Editing a nanobody against enamine deaminase RidA from Dielma fastidiosa

Target, RidA: MLKIDRIDSSKGASRIVKYNGIAYFTGHSARPGFKTLKEQTAAVLARYDELFAQHGLKKENIIVMNAYLADIKMIDEFNEVYEAWIDGVYAPAGVAVEAKPMGENNLLELQFNVAYDESEEA

Starting nanobody, numbered sequentially along the chain: EVQLVESGGGLVQAGGSLRLFCAASGFISSKSAQAWLRQAPGKRREWVALISASGFKAYADSVKDRFTISRDNAKNTVSLQMNSLKPEDTAIYFCARSGQGEPWLWGQGTQVTVSS

Co-folded model of the target and the binder:
């Protein structure tokens, strides 16, 4: 039987699925109250900082980034905030594409895969 | 119980400075994203600044380079240094904490008034 850790599970999704040294995150959008893409990006990245701290994961161990932007022409605004956040860390593999995120007024949905050391699991 | 209490508001002339403080209880400030928001008369509440659990900081364009958000872990407080204040900065300023998947929690707010 495979060892698969499913964290914060609902009927159709888990917030985090950990398997074989990789944590797979569900996508995240900003909570209400953030209007611009820069604000939503900052809020989502701050949420990931909380999740990383909560689950013993490290920003420097991100291996994949998937960004879904409501308007790909705004990619430079996303990059301004994201690159400031990831600064000093080796960049993950990544893609940014245009898609309509779930939820009214969401301009961004962001998903990470993060490596972790199984021997440090507590 | 989680509580956020803002202080440091007041009346200041344009061009002046104020420092706002947000005292947190019932949670550890360094493990949560915290933000400052403001609501001017007749306007919707808007985001001003954010500090993440890792110390990442972001600012609304309208306050960039004038406002600085900071965290003091020993005092479990977040502060907002506001320089070069303009009449447009007049608002009630709220400290907020990430709800970790729930709506953000808000303090009661502190009034900042910038006279011209």
């Amino acid at each position: 039987m495979l060892k698969i850790d499913r964290i914060d599970s609902s009927k159709g999704a888990s917030r985090i699925v950990k398997y074989n040294g990789i944590a797979y995150f569900t996508g995240h959008s900003a909570r209400p109250g953030f209007k611009t893409l820069k604000e939503q990006t900052a809020a989502v990245l701050a949420r990931y900082d909380e999740l990383f701290a909560q689950h013993g994961l490290k920003k420097e161990n991100i291996i994949v980034m998937n960004a879904y932007l409501a308007d790909i022409k705004m990619i430079d605004e996303f990059n301004e905030v994201y690159e400031a956040w990831i600064d000093g860390v080796y960049a993950p593999a990544g893609v940014a594409v245009e898609a309509k995120p779930m939820g009214e007024n969401n301009l961004l949905e962001l998903q990470f895969n993060v490596a972790y050391d199984e021997s440090e699991e507590a | 119980e989680v509580q956020l209490v803002e202080s440091g508001g007041g009346l200041v002339q344009a061009g002046g400075s104020l420092r706002l403080f947000c005292a947190a209880s019932g949670f550890i400030s360094s493990k949560s994203a915290q933000a400052w928001l403001r609501q001017a008369p007749g306007k919707r509440r808007e985001w001003v600044a954010l500090i993440s659990a890792s110390g990442f900081k972001a600012y609304a364009d309208s306050v960039k380079d004038r406002f600085t958000i900071s965290r003091d872990n020993a005092k479990n407080t977040v502060s907002l240094q506001m320089n070069s204040l303009k009449p447009e900065d007049t608002a009630i300023y709220f400290c907020a904490r990430s709800g970790q998947g729930e709506p953000w929690l808000w303090g009661q707010g502190t009034q900042v008034t910038v006279s011209s």

All structures and binding effects here were computed rather than measured, so they may be mistaken.

1. The A33Y edit in the binder's CDR1 was predicted to be neutral for binding. Tyrosine kept alanine's backbone hydrogen bond to target E50 and lay against target A46 and R47. The extra contact brought no clear benefit, so the starting design stayed.

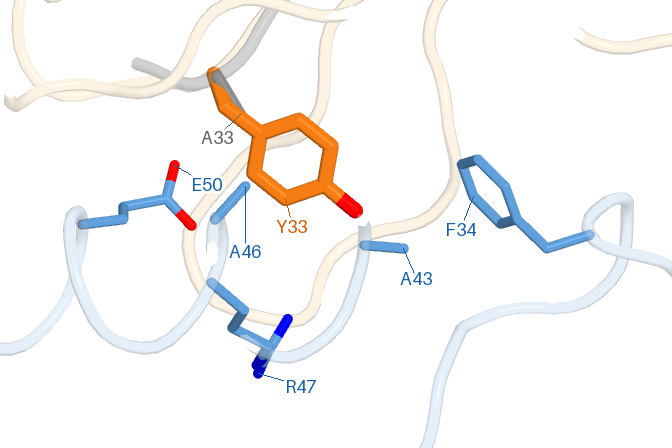
A33Y near target A46, R47 and E50, with the old side chain gray, the new one orange and target residues blue. Here and below, any dashes link polar atoms that lie close in one sampled model; a bond that most other predictions lack is treated as absent in the text.

2. Modeling suggested that S32N (CDR1) with F56L (CDR2) loosened binding relative to the start. S32 had only grazed target E50, while F56 had rested against target A84 and W85. The variant could not be placed reliably, so losing the aromatic ring was only a possible cause.

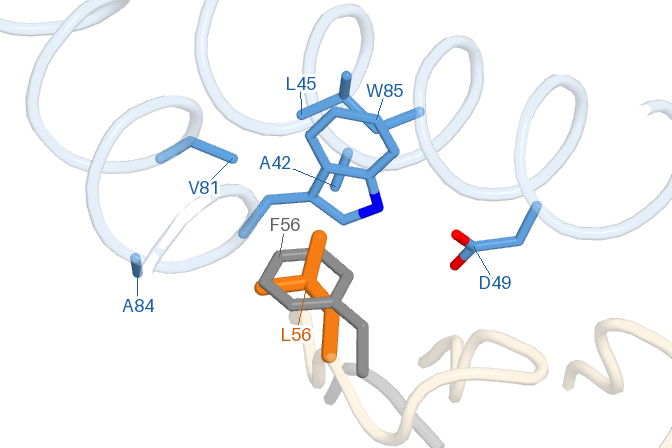
F56L beside target V81, A84 and W85.

3. Following A33S, the binder was expected to bind less tightly than the start. Serine hydrogen-bonded to the backbone of target A46, but alanine's backbone bond to target E50 disappeared. So did a salt bridge from binder K64 to target E80, and a new bond from binder Q100 to target Q54 apparently did not compensate.

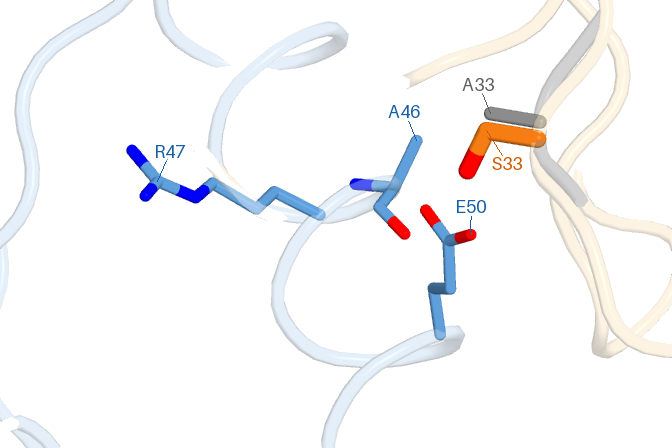
A33S beside target A46, R47 and E50.

4. The A53V, F56V variant, edited in CDR2, was likely to bind far less avidly than the start. Binder A53 had sat against target D49 and E50. No dependable complex emerged; valine may have crowded that spot, filled too little of the space F56 left, or both.

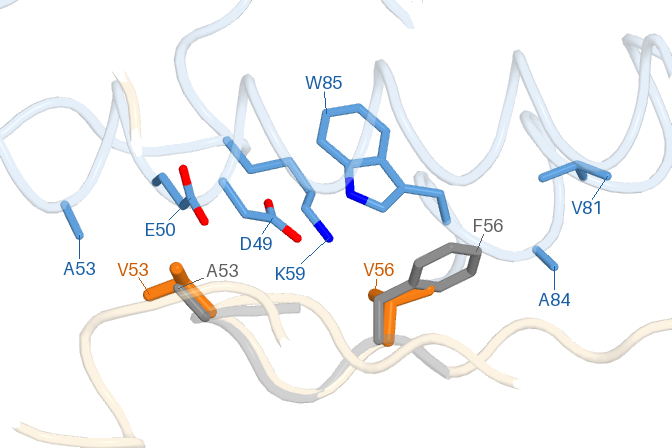
A53V and F56V on the earlier design's pose, near target D49, E50, A84 and W85.

5. The A53R edit was predicted to hurt binding badly. Arginine might seem a natural partner for the acidic target D49 and E50, but the model found no convincing placement. The spot alanine occupied probably lacked room for a long side chain.

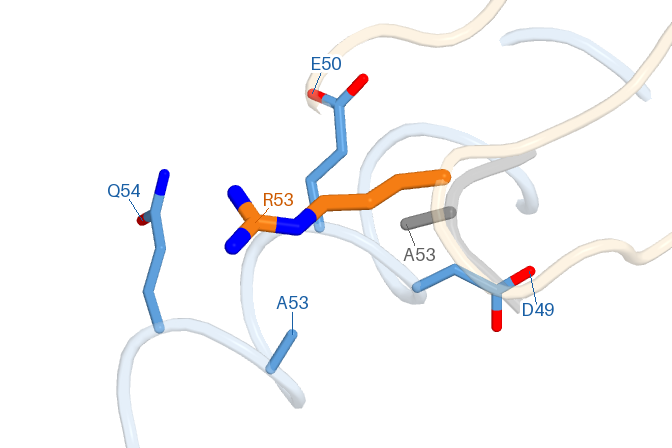
A53R near target D49 and E50.

6. The modeled complex suggested that F56W with E102D (CDR3) tightened binding, making this the best design so far. Tryptophan kept the contact with target W85 and traded target A84 for A42, L45 and V81. Position 102 only brushed target R31 before and after. Fuller coverage of the hydrophobic patch was the likelier explanation, though the edits were not tested separately.

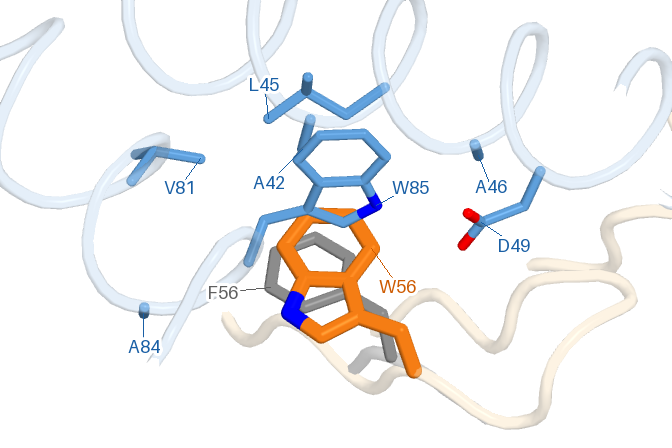
F56W among target A42, L45, V81 and W85.

7. Following A33M, S52V and P103Y, the binder was expected to bind far less tightly than variant 6, and its position was unresolved. In CDR2, S52 had nestled against target A46 and D49 and hydrogen-bonded to D49, which valine's side chain cannot do. The other edits could also have contributed.

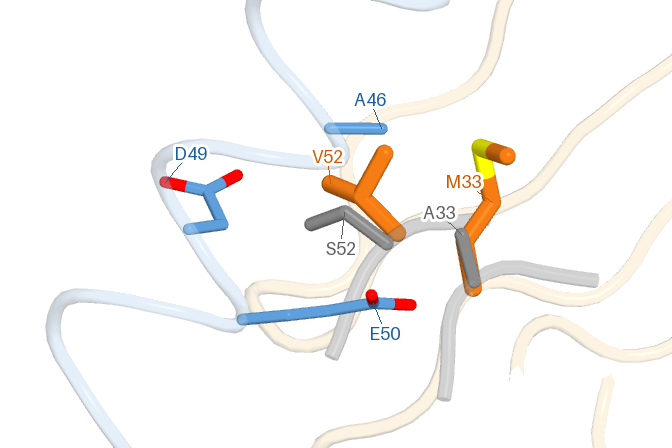
S52V and A33M near target A46, D49 and E50.

8. The A33K, L50F, W104Y variant was likely to bind much less avidly than variant 6. It changed residues touching target E50, A46 and the R31/F34 loop, respectively. With no trustworthy complex to inspect, no single edit could be blamed.

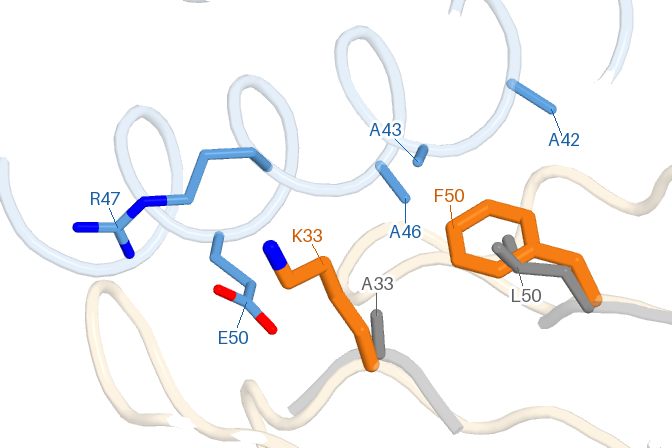
L50F and A33K on the earlier design's pose, near target A46 and E50.

9. The S52Y and A53K edits were predicted to hurt binding severely, and left the binding arrangement uncertain. Both put large side chains where small ones had met target A46, D49 and E50, which suggested crowding against that helix.

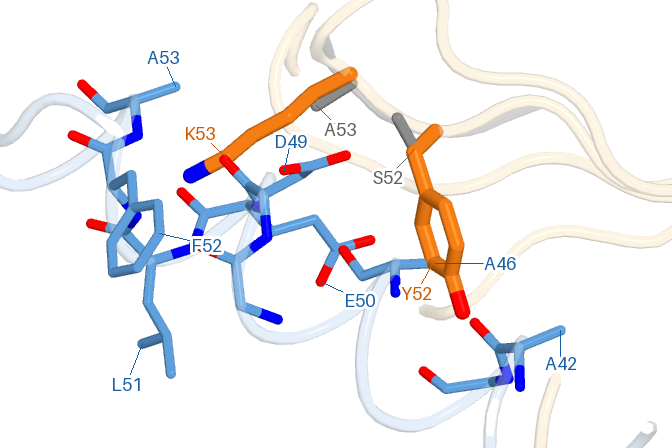
S52Y and A53K on the earlier design's pose, near target A46, D49 and E50.

10. Modeling suggested that L50V with S52H greatly loosened binding compared with variant 6. No reliable complex resulted. Valine shortened the side chain touching target A46, and histidine, although polar, may have been too big to reproduce serine's bond to target D49.

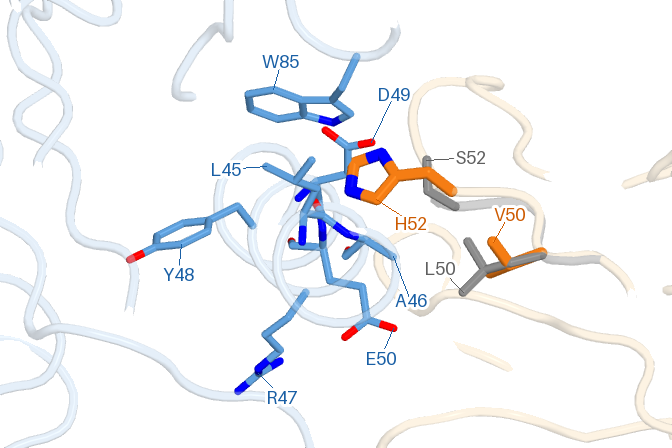
S52H and L50V on the earlier design's pose, near target A46 and D49.

11. Following K31F, A33S and P103D, the binder was expected to bind more tightly, and it replaced variant 6 as the best design so far. Binder K31 had hardly reached target E50, whereas phenylalanine lay against target A53 and Q54. Unlike in variant 3, S33 kept the backbone bond to target E50 and added a side-chain bond. D103 stayed peripheral, while binder D102 gained a salt bridge to target R47. The credit could not be divided among the edits.

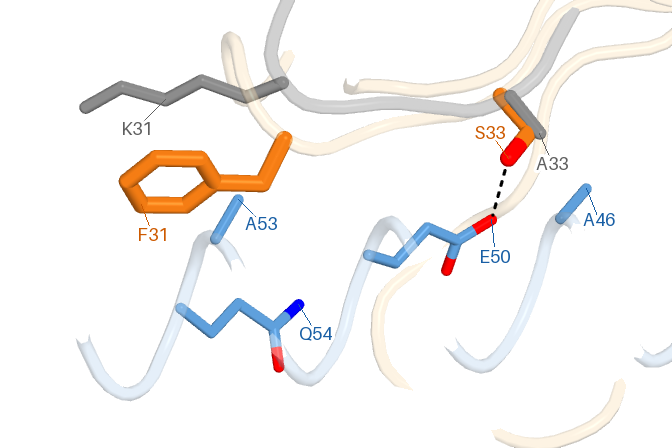
A33S and K31F beside target E50, A53 and Q54.

12. The S33A, W56F variant, which undid two earlier edits, was likely to bind far less avidly than variant 11. Alanine lost the hydrogen bonding to target E50, and phenylalanine kept target A42 and W85 but no longer reached L45 or V81. Either loss could have mattered.

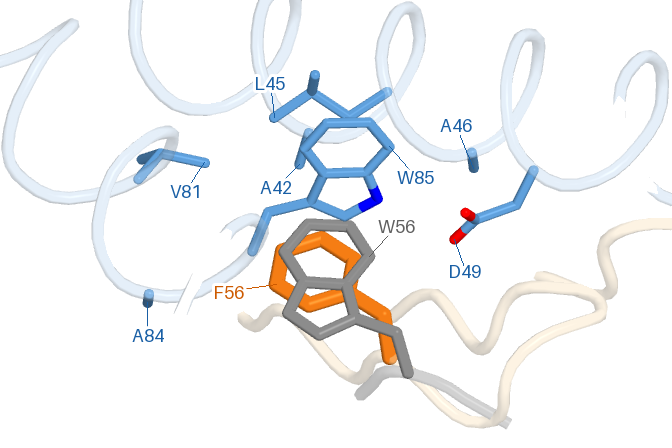
W56F among target A42, L45, V81 and W85.

13. The S33G edit was predicted to hurt binding relative to variant 11. Glycine only skimmed target E50, losing even the backbone bond, and binder G101 lost its bond to target R31. Serine thus appeared to help hold the surrounding interface in place.

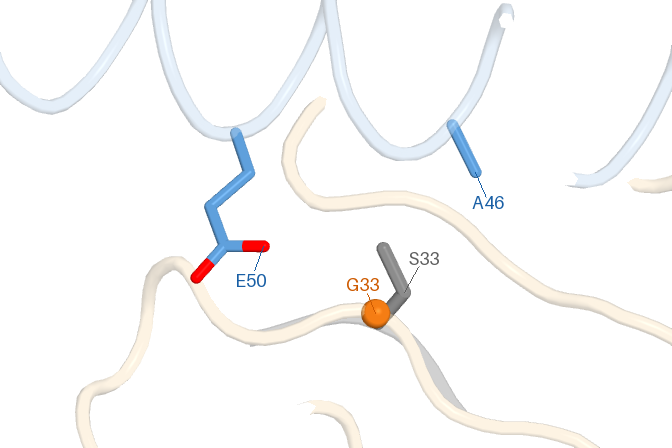
S33G beside target A46 and E50.

14. The modeled complex suggested that S33N loosened binding sharply. Asparagine leaned on target A46 and bonded to its backbone instead of to target E50. As in variant 3, that seemed a poor exchange: polarity alone was not enough.

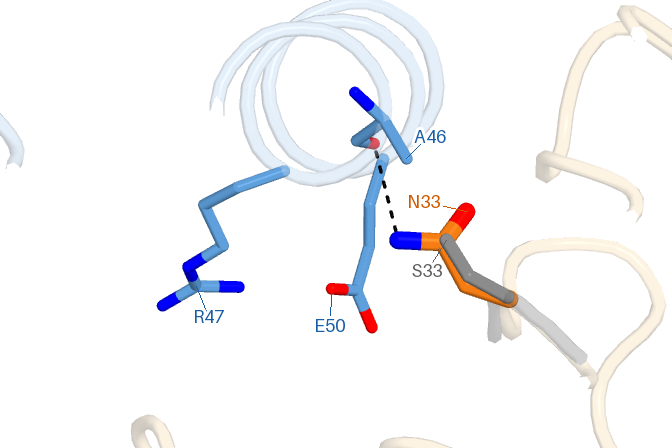
S33N beside target A46, R47 and E50.

15. Following S52F, G101N and D103H, the binder was expected to bind much less tightly than variant 11, and it could not be positioned with confidence. Phenylalanine removed the hydroxyl that had bonded to target D49. Every replacement of S52 fared badly, though always alongside other edits.

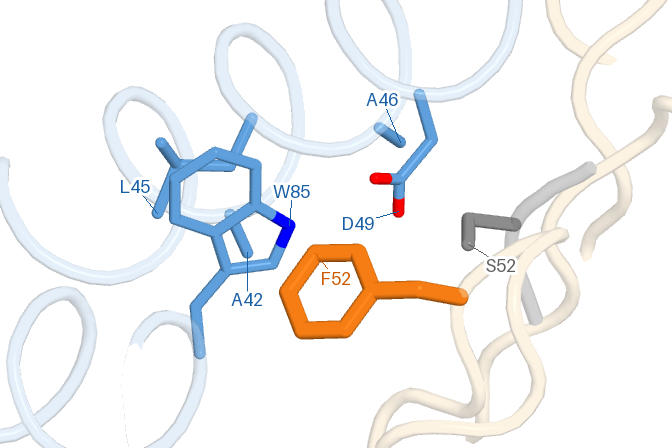
S52F near target A46 and D49.

16. The G101A, D103F variant was likely to bind about as well as variant 11, which remained the best design so far. Alanine preserved glycine's backbone bond to target R31, and phenylalanine, like aspartate, hardly touched the target. These CDR3 side chains seemed to matter little.

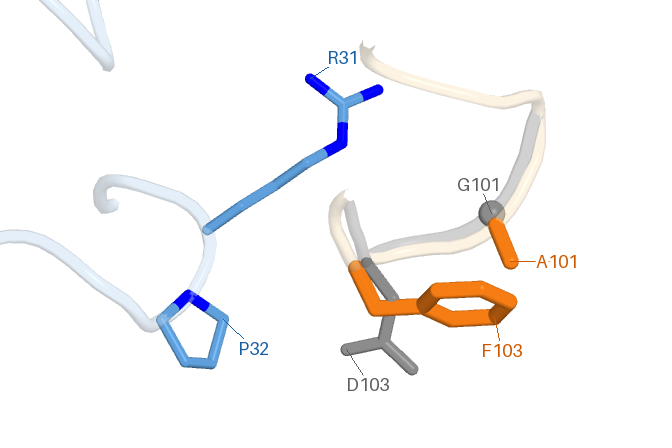
G101A and D103F near target R31 and P32.

17. The D103Q and W104T edits were predicted to hurt binding. Tryptophan had covered target R31 and F34, whereas threonine only brushed R31. Since position 103 stayed peripheral and had tolerated phenylalanine, the missing aromatic surface was the more plausible cause.

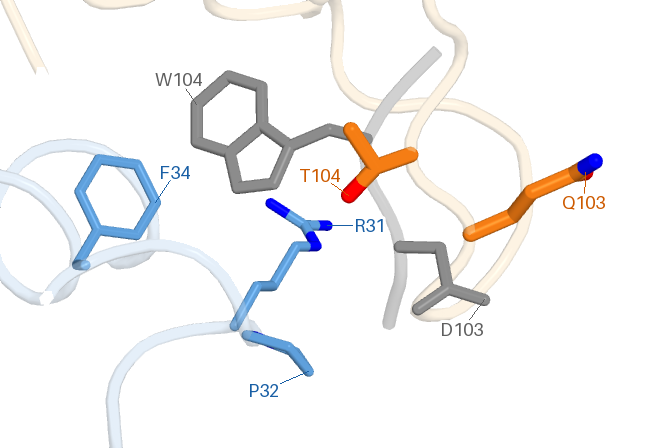
W104T and D103Q near target R31, P32 and F34.

18. Modeling suggested that S32G, L50I and D102Y together loosened binding relative to variant 11. Positions 32 and 50 kept their contacts. Tyrosine gave up the salt bridge to target R47 but lay against target R15, R31, R47 and L51, with new hydrogen bonds. Meanwhile binder S33 stopped bonding to target E50, and the losses apparently outweighed the broader contact.

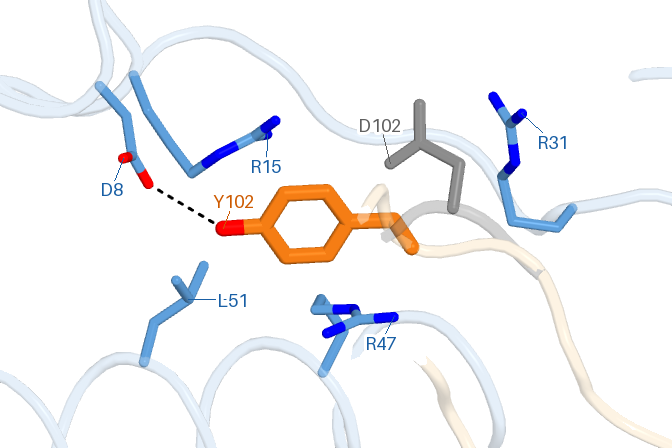
D102Y among target R15, R31, R47 and L51.

19. Following G99T in CDR3, the binder was expected to bind more tightly than variant 11, and the edit was kept. Threonine retained glycine's backbone bond to target R31, and binder D103 gained one too. With no new contact from its side chain, threonine may have helped by restricting the loop's shape.

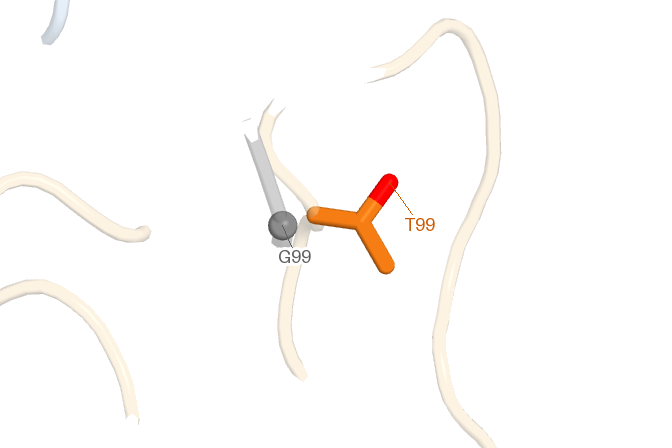
G99T, with no target residue close enough to be drawn.

Variant 19 was the best overall, carrying K31F, A33S, F56W, G99T, E102D and P103D. Its interface was modeled confidently, and it was predicted to bind far better than the start.

Final nanobody: EVQLVESGGGLVQAGGSLRLFCAASGFISSFSSQAWLRQAPGKRREWVALISASGWKAYADSVKDRFTISRDNAKNTVSLQMNSLKPEDTAIYFCARSTQGDDWLWGQGTQVTVSS

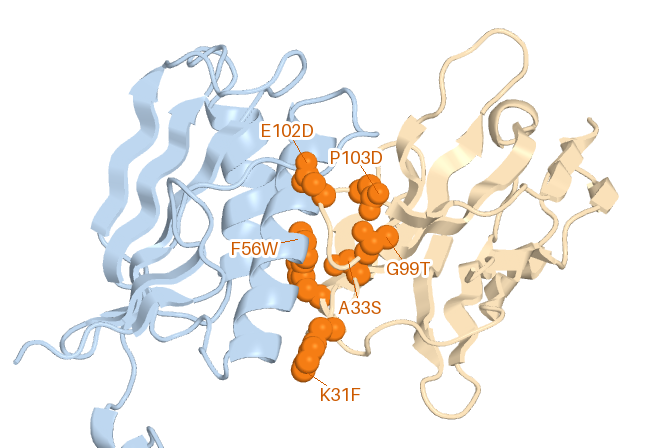
The final complex, with the target pale blue, the binder pale orange and side chains that differ from the start as orange spheres.

The predictions favored small binder residues against the target's acidic helix face: S52 and S54 bonding to target D49, S33 and S98 bonding to target E50, and A53 fitting alongside. Serine at 33 was favored only in the later background, where it reached E50.

Around that core they favored large hydrophobic side chains: W56 on target A42, L45, V81 and W85, W104 on target R31 and F34, and F31 on target A53 and Q54. Framework W47, never varied, also met target F34, and binder L50 covered target A46. CDR3 did best with T99, backbone bonds to target R31, and an acidic D102 facing target R47.

The changes to avoid, often judged from combined edits, were bulk at binder positions 52 and 53, smaller side chains at 56 and 104, and anything that cost position 33 its hydrogen bonding to target E50. Adding positive charge near the target's acidic residues brought no predicted benefit in any variant that tried it.